# Side-chain changes in a minibinder against a DUF1850 domain-containing protein

The target is a DUF1850 domain-containing protein with the sequence: MALCVLAGGKLAMLAASAFTLAWTHSIEKTAWEEDWQVIPAGLQLVEARVKGSGAGMEPPPDARLEDGWFVWKPDMPAQDRLTLAASGATGAGWTLCAAGECLSLGEDASAPVTVQLCGG

The starting minibinder has the sequence: MSEIEKVMKELSPSQREALLEVLEILKKYNMPIMFNLWRKDKKGKLYLLVPPYMADQLIEEGKEKNGKPKYVVEPDGDGMYRVYFR

All structures and outcomes described here are computed rather than measured, and may not reflect real binding.

## Contacts around target M76 and W23

Round 1 makes the edits Y53Q/M80N. Binder Y53, in helix 3, lies against target E34, L45, P74 and M76, while binder M80, in strand 4, meets target W23, H25 and W32. Predicted binding worsens. The variant cannot be placed reliably, so its contacts are unknown. Smaller, polar side chains probably cover these largely nonpolar patches poorly, though the edits cannot be judged separately.

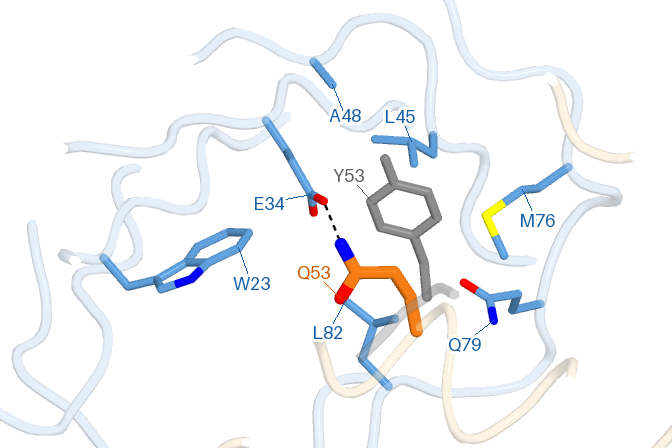
Y53Q near target L45 and M76, with the old side chain gray, the new one orange and target residues blue. Dashes in these pictures mark polar contacts in a single prediction; the discussion ignores those that don't recur across predictions.

Round 2 introduces Y29K in helix 2, where the tyrosine rests on target M76 and shares a backbone hydrogen bond with target D75. The binder's modelled hold is weaker, and its position uncertain. Lysine can offer the same backbone bond, which suggests that the ring is what is missed.

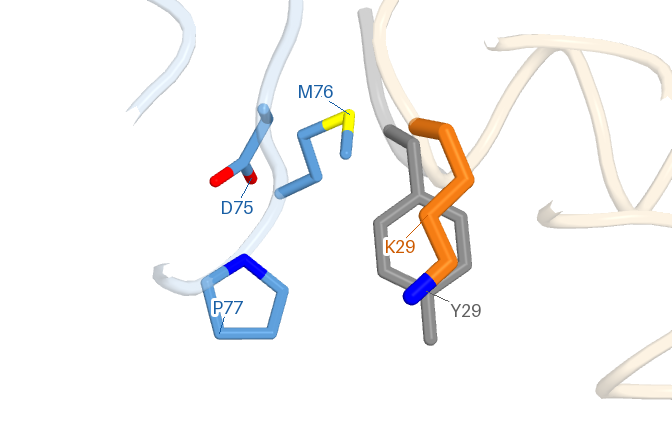
Y29K beside target D75, M76 and P77.

Round 3 combines P51I/Q57Y. Binder P51, just before helix 3, sits against target W23 and W32, and binder Q57, within that helix, touches target M76. The variant is predicted to engage less strongly than the running best, and no dependable pose emerges. Proline may suit both the tryptophan faces and the turn into the helix, but the added tyrosine could also be responsible.

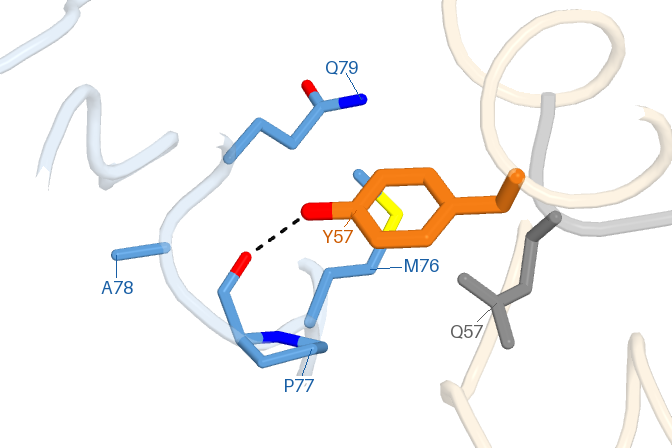
Q57Y beside target M76, P77 and Q79.

Round 4 tries Y29R, again replacing the tyrosine next to target D75 and M76. The variant loses predicted affinity, and its contacts are unresolved. Both long, positive side chains fall short of tyrosine, consistent with the target methionine preferring an aromatic neighbour.

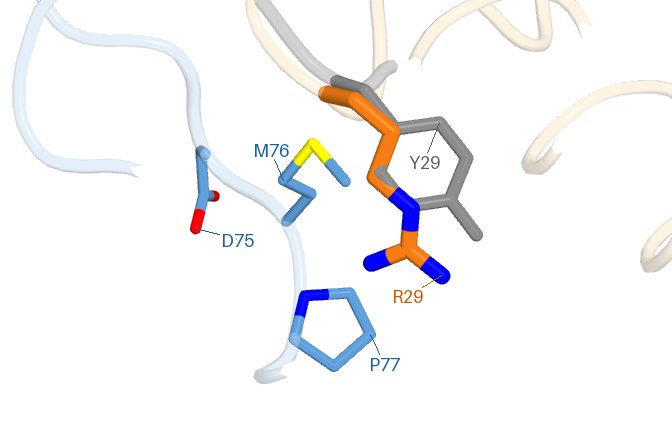
Y29R beside target D75, M76 and P77.

## The binder loop along target G56 to P60

Round 5 places P32K/N36Y in the loop after helix 2. Binder P32 nestles against target P60 and W72, whereas binder N36 only grazes target E28, G56 and M57. Computed binding worsens sharply, leaving no trustworthy pose. Losing the rigid proline may loosen the loop, or the tyrosine may crowd it.

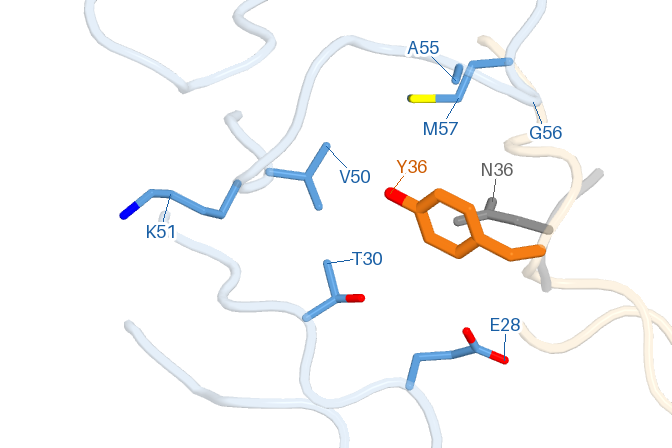
N36Y near target E28, G56 and M57, with the variant laid onto the earlier design's pose.

Round 6 alters the same loop with I33T/M34A/N36H. Binder I33 contacts target E58 and pairs with its backbone, M34 reaches target W32, M57 and W72, and N36 is peripheral. The expected hold on the target is weaker. With no settled placement to inspect, lost methionine packing is one plausible cause among several.

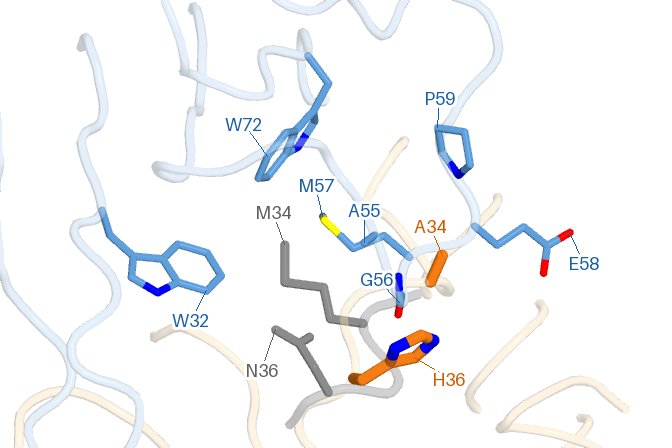
M34A and N36H near target W32, M57 and W72, with the variant laid onto the earlier design's pose.

## The target W94 patch, helix 3 and the loop after helix 2

Round 7 applies G79F to the running best, still the starting design. This glycine, in the loop between strands 3 and 4, only brushes target A85 and W94. Predicted binding improves greatly, and the edit is carried forward. The new ring lies against target W23, A92, G93 and W94, while binder D78 trades its hydrogen bond to target S26 for contacts with target A85, A86 and S87. Burial of nonpolar surface beside the tryptophans probably explains the gain in this setting.

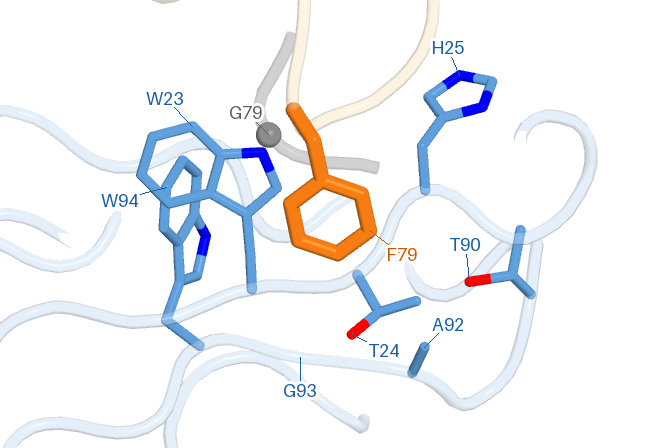
G79F among target W23, A92, G93 and W94.

Round 8 makes the edit Q57R, where the glutamine leans on target M76. The variant roughly keeps its predicted affinity and is not adopted. Arginine retains the contact, presumably because its aliphatic stem serves as well as glutamine's.

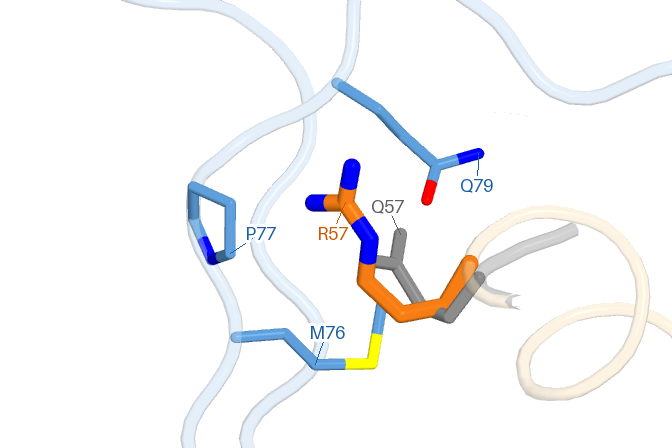
Q57R beside target M76, P77 and Q79.

Round 9 tests F35V/N36E/Q57F. Binder F35 and N36 both form backbone hydrogen bonds with target G56; N36 also touches target M57, and Q57 meets target M76. Modelled binding is much worse, and the variant has no reliable placement. A smaller side chain at 35 or a negative charge near target E28 could contribute, but no edit is isolated.

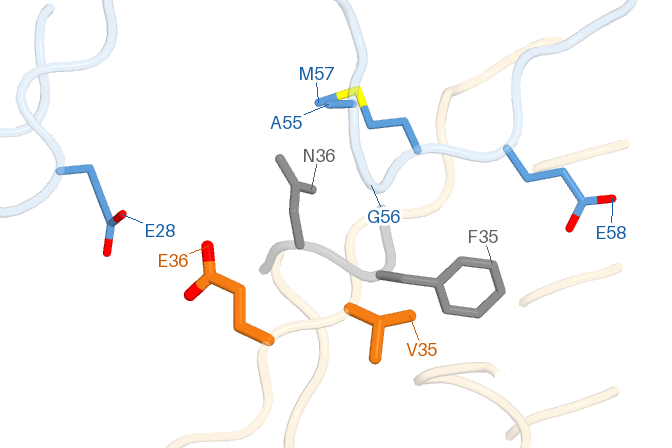
N36E and F35V near target E28, G56 and M57, with the variant laid onto the earlier design's pose.

Round 10 introduces I33K/D76N/F79N. Binder I33 adjoins target E58, D76 in strand 3 skims target H25, and F79 covers the target W23 and W94 patch. The binder's predicted hold is weaker. This is despite a salt bridge from K33 to target E58 and hydrogen bonds from N79 to the backbone of target A92 and G93; N76 has no lasting contact. The new polar bonds may not repay the cost of stripping water from these groups.

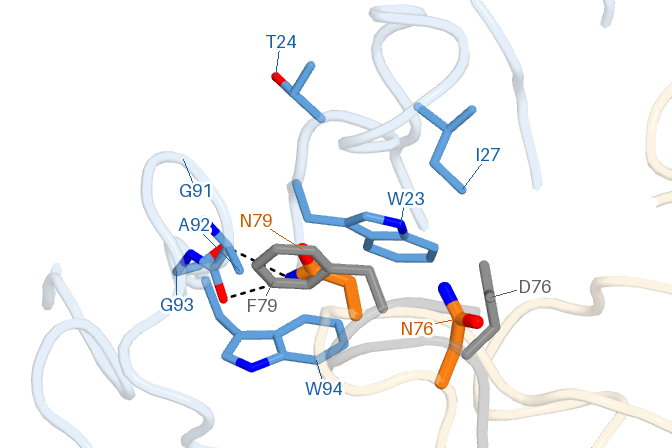
F79N and D76N near target W23, A92, G93 and W94.

Round 11 pairs N36L/L37K. Binder N36 bonds to the backbone of target G56 and touches target M57, and its loop neighbour L37 rests on target W32. The variant is expected to engage more strongly than the running best, and replaces it. K37 forms a salt bridge with target E28, while L36 scarcely reaches the target. Binder M31 now meets target W72, and F35 meets target A63 and F70. Charge pairing and a reseated loop may both help.

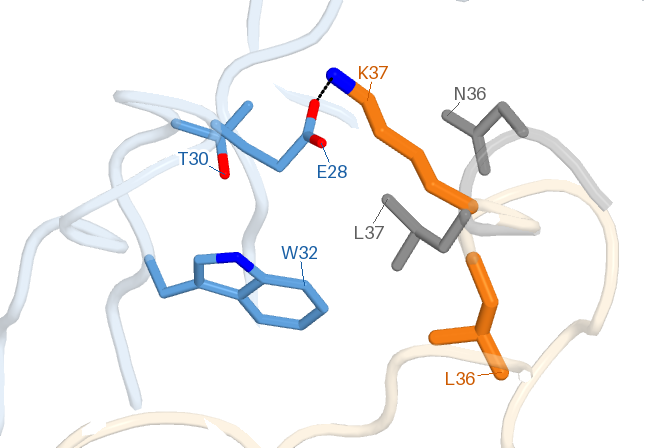
N36L and L37K near target E28, T30 and W32, with the old binder laid onto the new pose.

Round 12 makes the edits F79G/M80N, replacing the ring against target W23 and W94 and the methionine against target W23, H25 and W32. The variant loses much of its computed affinity and cannot be positioned with confidence. Removing adjacent hydrophobic side chains probably leaves this aromatic surface poorly covered. M80N also featured in the loss of round 1, though never alone.

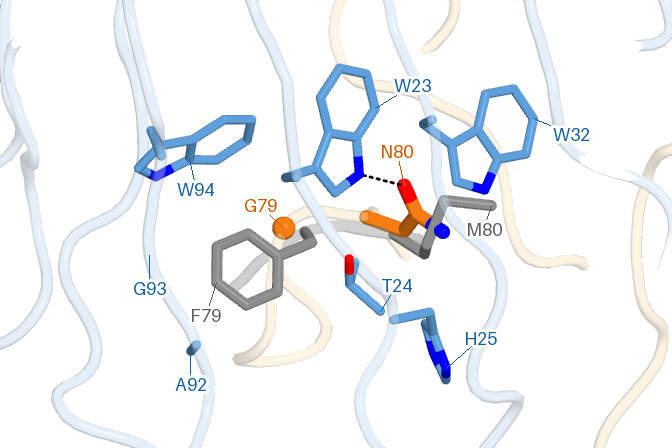
F79G and M80N near target W23, H25, W32 and W94.

Round 13 combines M54I/Q57R/F79G. Binder M54, in helix 3, has no persistent target contact, Q57 touches target M76, and F79 lies against target W23 and W94. Predicted binding improves, and all three edits are kept. I54 likewise makes no steady contact, R57 adds a hydrogen bond to target Q79, and the G79 backbone bonds to target W23 and W94. With M80 present, a close backbone approach may substitute for the ring. Yet Q57R alone was neutral and phenylalanine earlier outperformed glycine, so the gain seems to depend on context in a way the contacts do not fully explain.

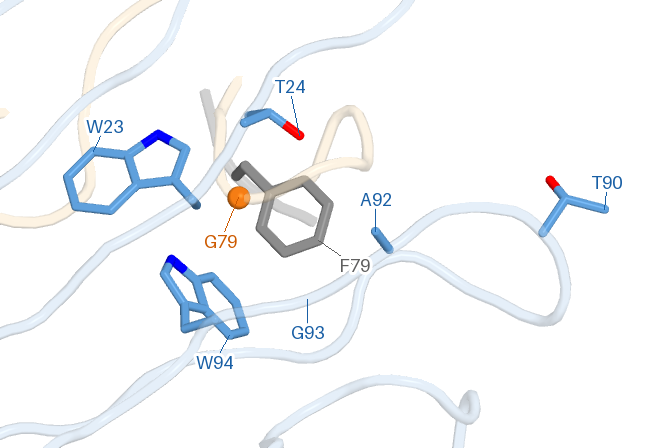
F79G beside target W23, A92, G93 and W94.

## Binder aromatics facing target F70, W94 and M76

Round 14 tests Y29L/F35R. Binder Y29 lies on target M76 and P77, and F35 now sits among target V50, P60, A63, F70 and W72. The modelled hold is far weaker. L29 keeps target D75 and M76 but loses P77. R35 bonds to the backbone of target S53 and G54 but retains only F70 of the nonpolar cluster, which probably suits a charged group poorly.

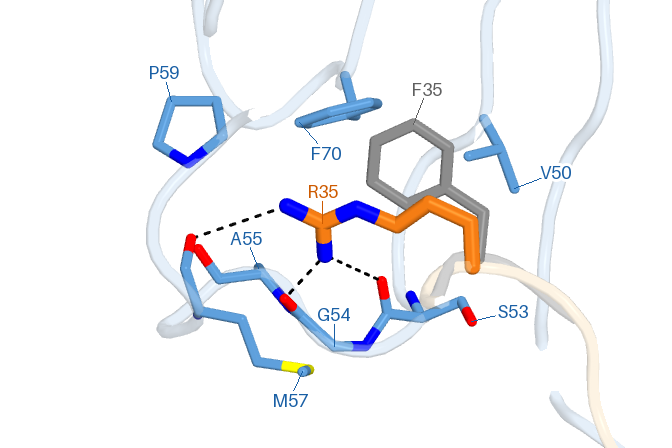
F35R near target V50, S53, G54 and F70.

Round 15 introduces Y81L in strand 4, where the tyrosine touches target W94 and hydrogen-bonds to the backbone of target A85. The variant is predicted to engage less strongly than the running best. Leucine maintains neither contact, and binder D78 loses its backbone pairing with target A92. Tyrosine's reach and hydroxyl likely help secure this edge.

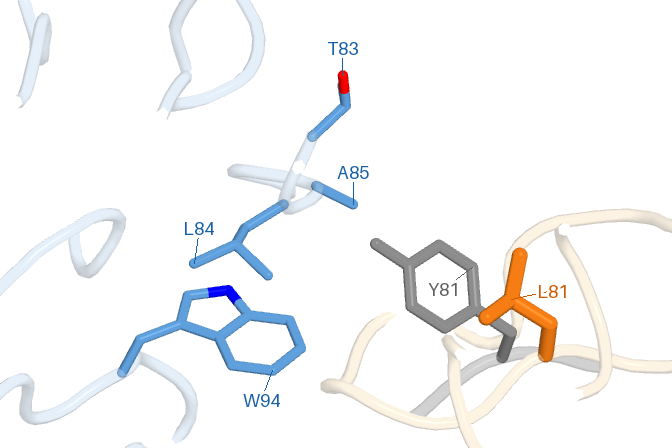
Y81L beside target L84, A85 and W94.

Round 16 applies F35Y/Y53W/P75N. Binder F35 occupies the cluster around target F70, Y53 meets target L45, P74 and M76 and hydrogen-bonds to target W72, and P75 in strand 3 touches target S87. Predicted affinity falls steeply. Y35 loses target A63, W53 bonds to target E34 in place of W72, and N75 makes only glancing contact. The larger rings may fit less well, but these modest shifts do not account for so large a loss.

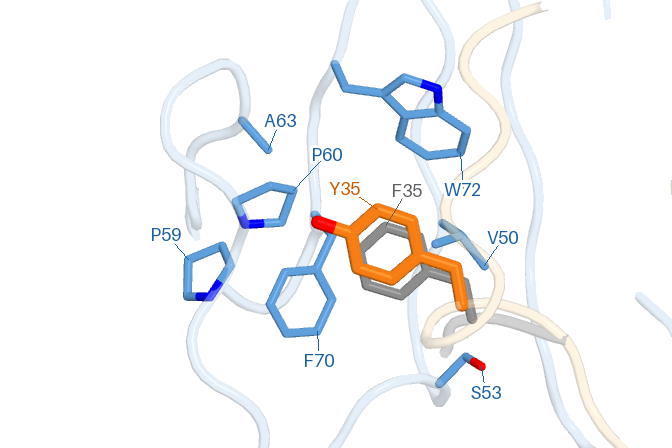
F35Y among target V50, P60, A63, F70 and W72.

Round 17 makes the edits N30L/Y53W/D78V. Binder loop residue N30 hydrogen-bonds to target D62, W72 and K73, Y53 adjoins target L45 and M76, and D78, also in a loop, bonds to target S26 and A92. Computed binding worsens greatly, with no credible pose. Leucine and valine cannot form side-chain hydrogen bonds, a likely cost, although Y53W is shared with the previous loss.

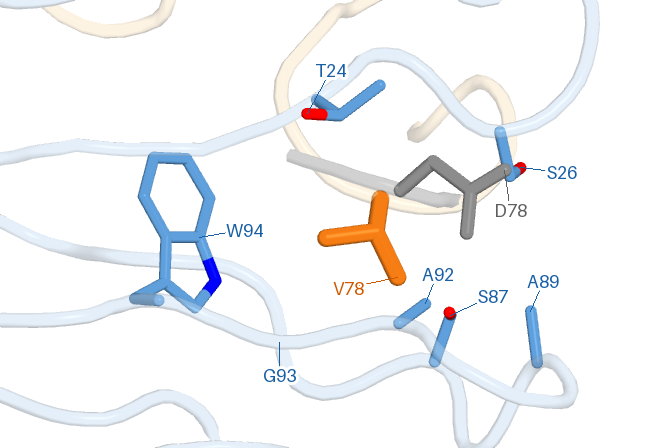
D78V near target S26, S87 and A92.

Round 18 tries L36V/P51N/Y53A. Binder L36 lightly touches target W32 and S53, P51 rests on target W23 and W32, and Y53 covers target L45, P74 and M76. The binder's expected hold is far weaker, and its placement unclear. Losing the proline and tyrosine rings together plausibly removes much of the packing around helix 3.

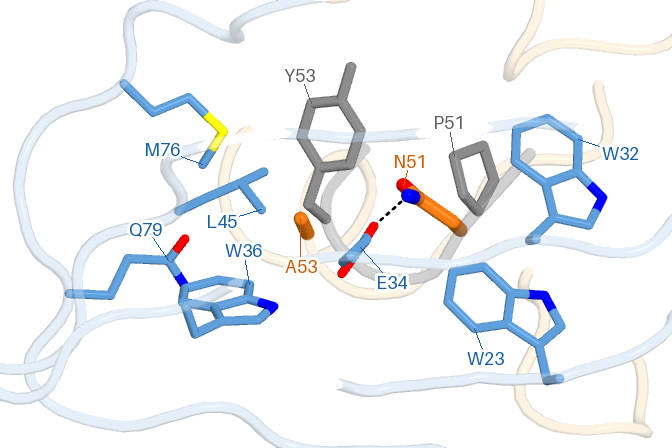
Y53A and P51N near target W23, W32, L45 and M76.

## The interface as a whole

The overall best design comes from round 13 and is predicted to bind far better than the start. It carries N36L/L37K/M54I/Q57R, with position 79 restored to glycine.

Its sequence is: MSEIEKVMKELSPSQREALLEVLEILKKYNMPIMFLKWRKDKKGKLYLLVPPYIADRLIEEGKEKNGKPKYVVEPDGDGMYRVYFR

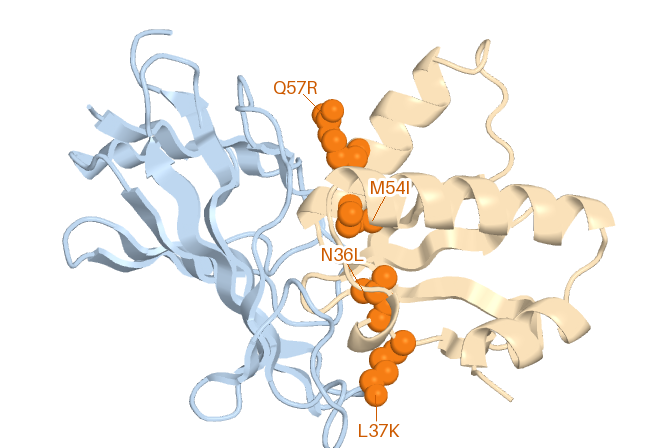
The final complex, with the target pale blue, the binder pale orange and side chains that differ from the start as orange spheres.

The predictions favor nonpolar and aromatic cover for the target's hydrophobic patches: binder F35 in the cluster around target F70, P32 and M34 near target P60, P51 and M80 against target W23 and W32, Y29 and Y53 around target M76, and Y81 beside target W94. Single edits support Y29 and Y81, whereas the others rest on contacts and combined edits.

Around these patches, they favor a positive residue at binder 37 near target E28, and hydrogen-bonding side chains at binder 30 and 78. Binder position 57 accepts glutamine or arginine, and position 79 takes phenylalanine or glycine depending on the surrounding design. They disfavor positive charge at binder 29 and leucine at 81, along with combinations that put polar side chains at 32, 35, 51 or 80, replace Y53, or make 30 and 78 hydrophobic.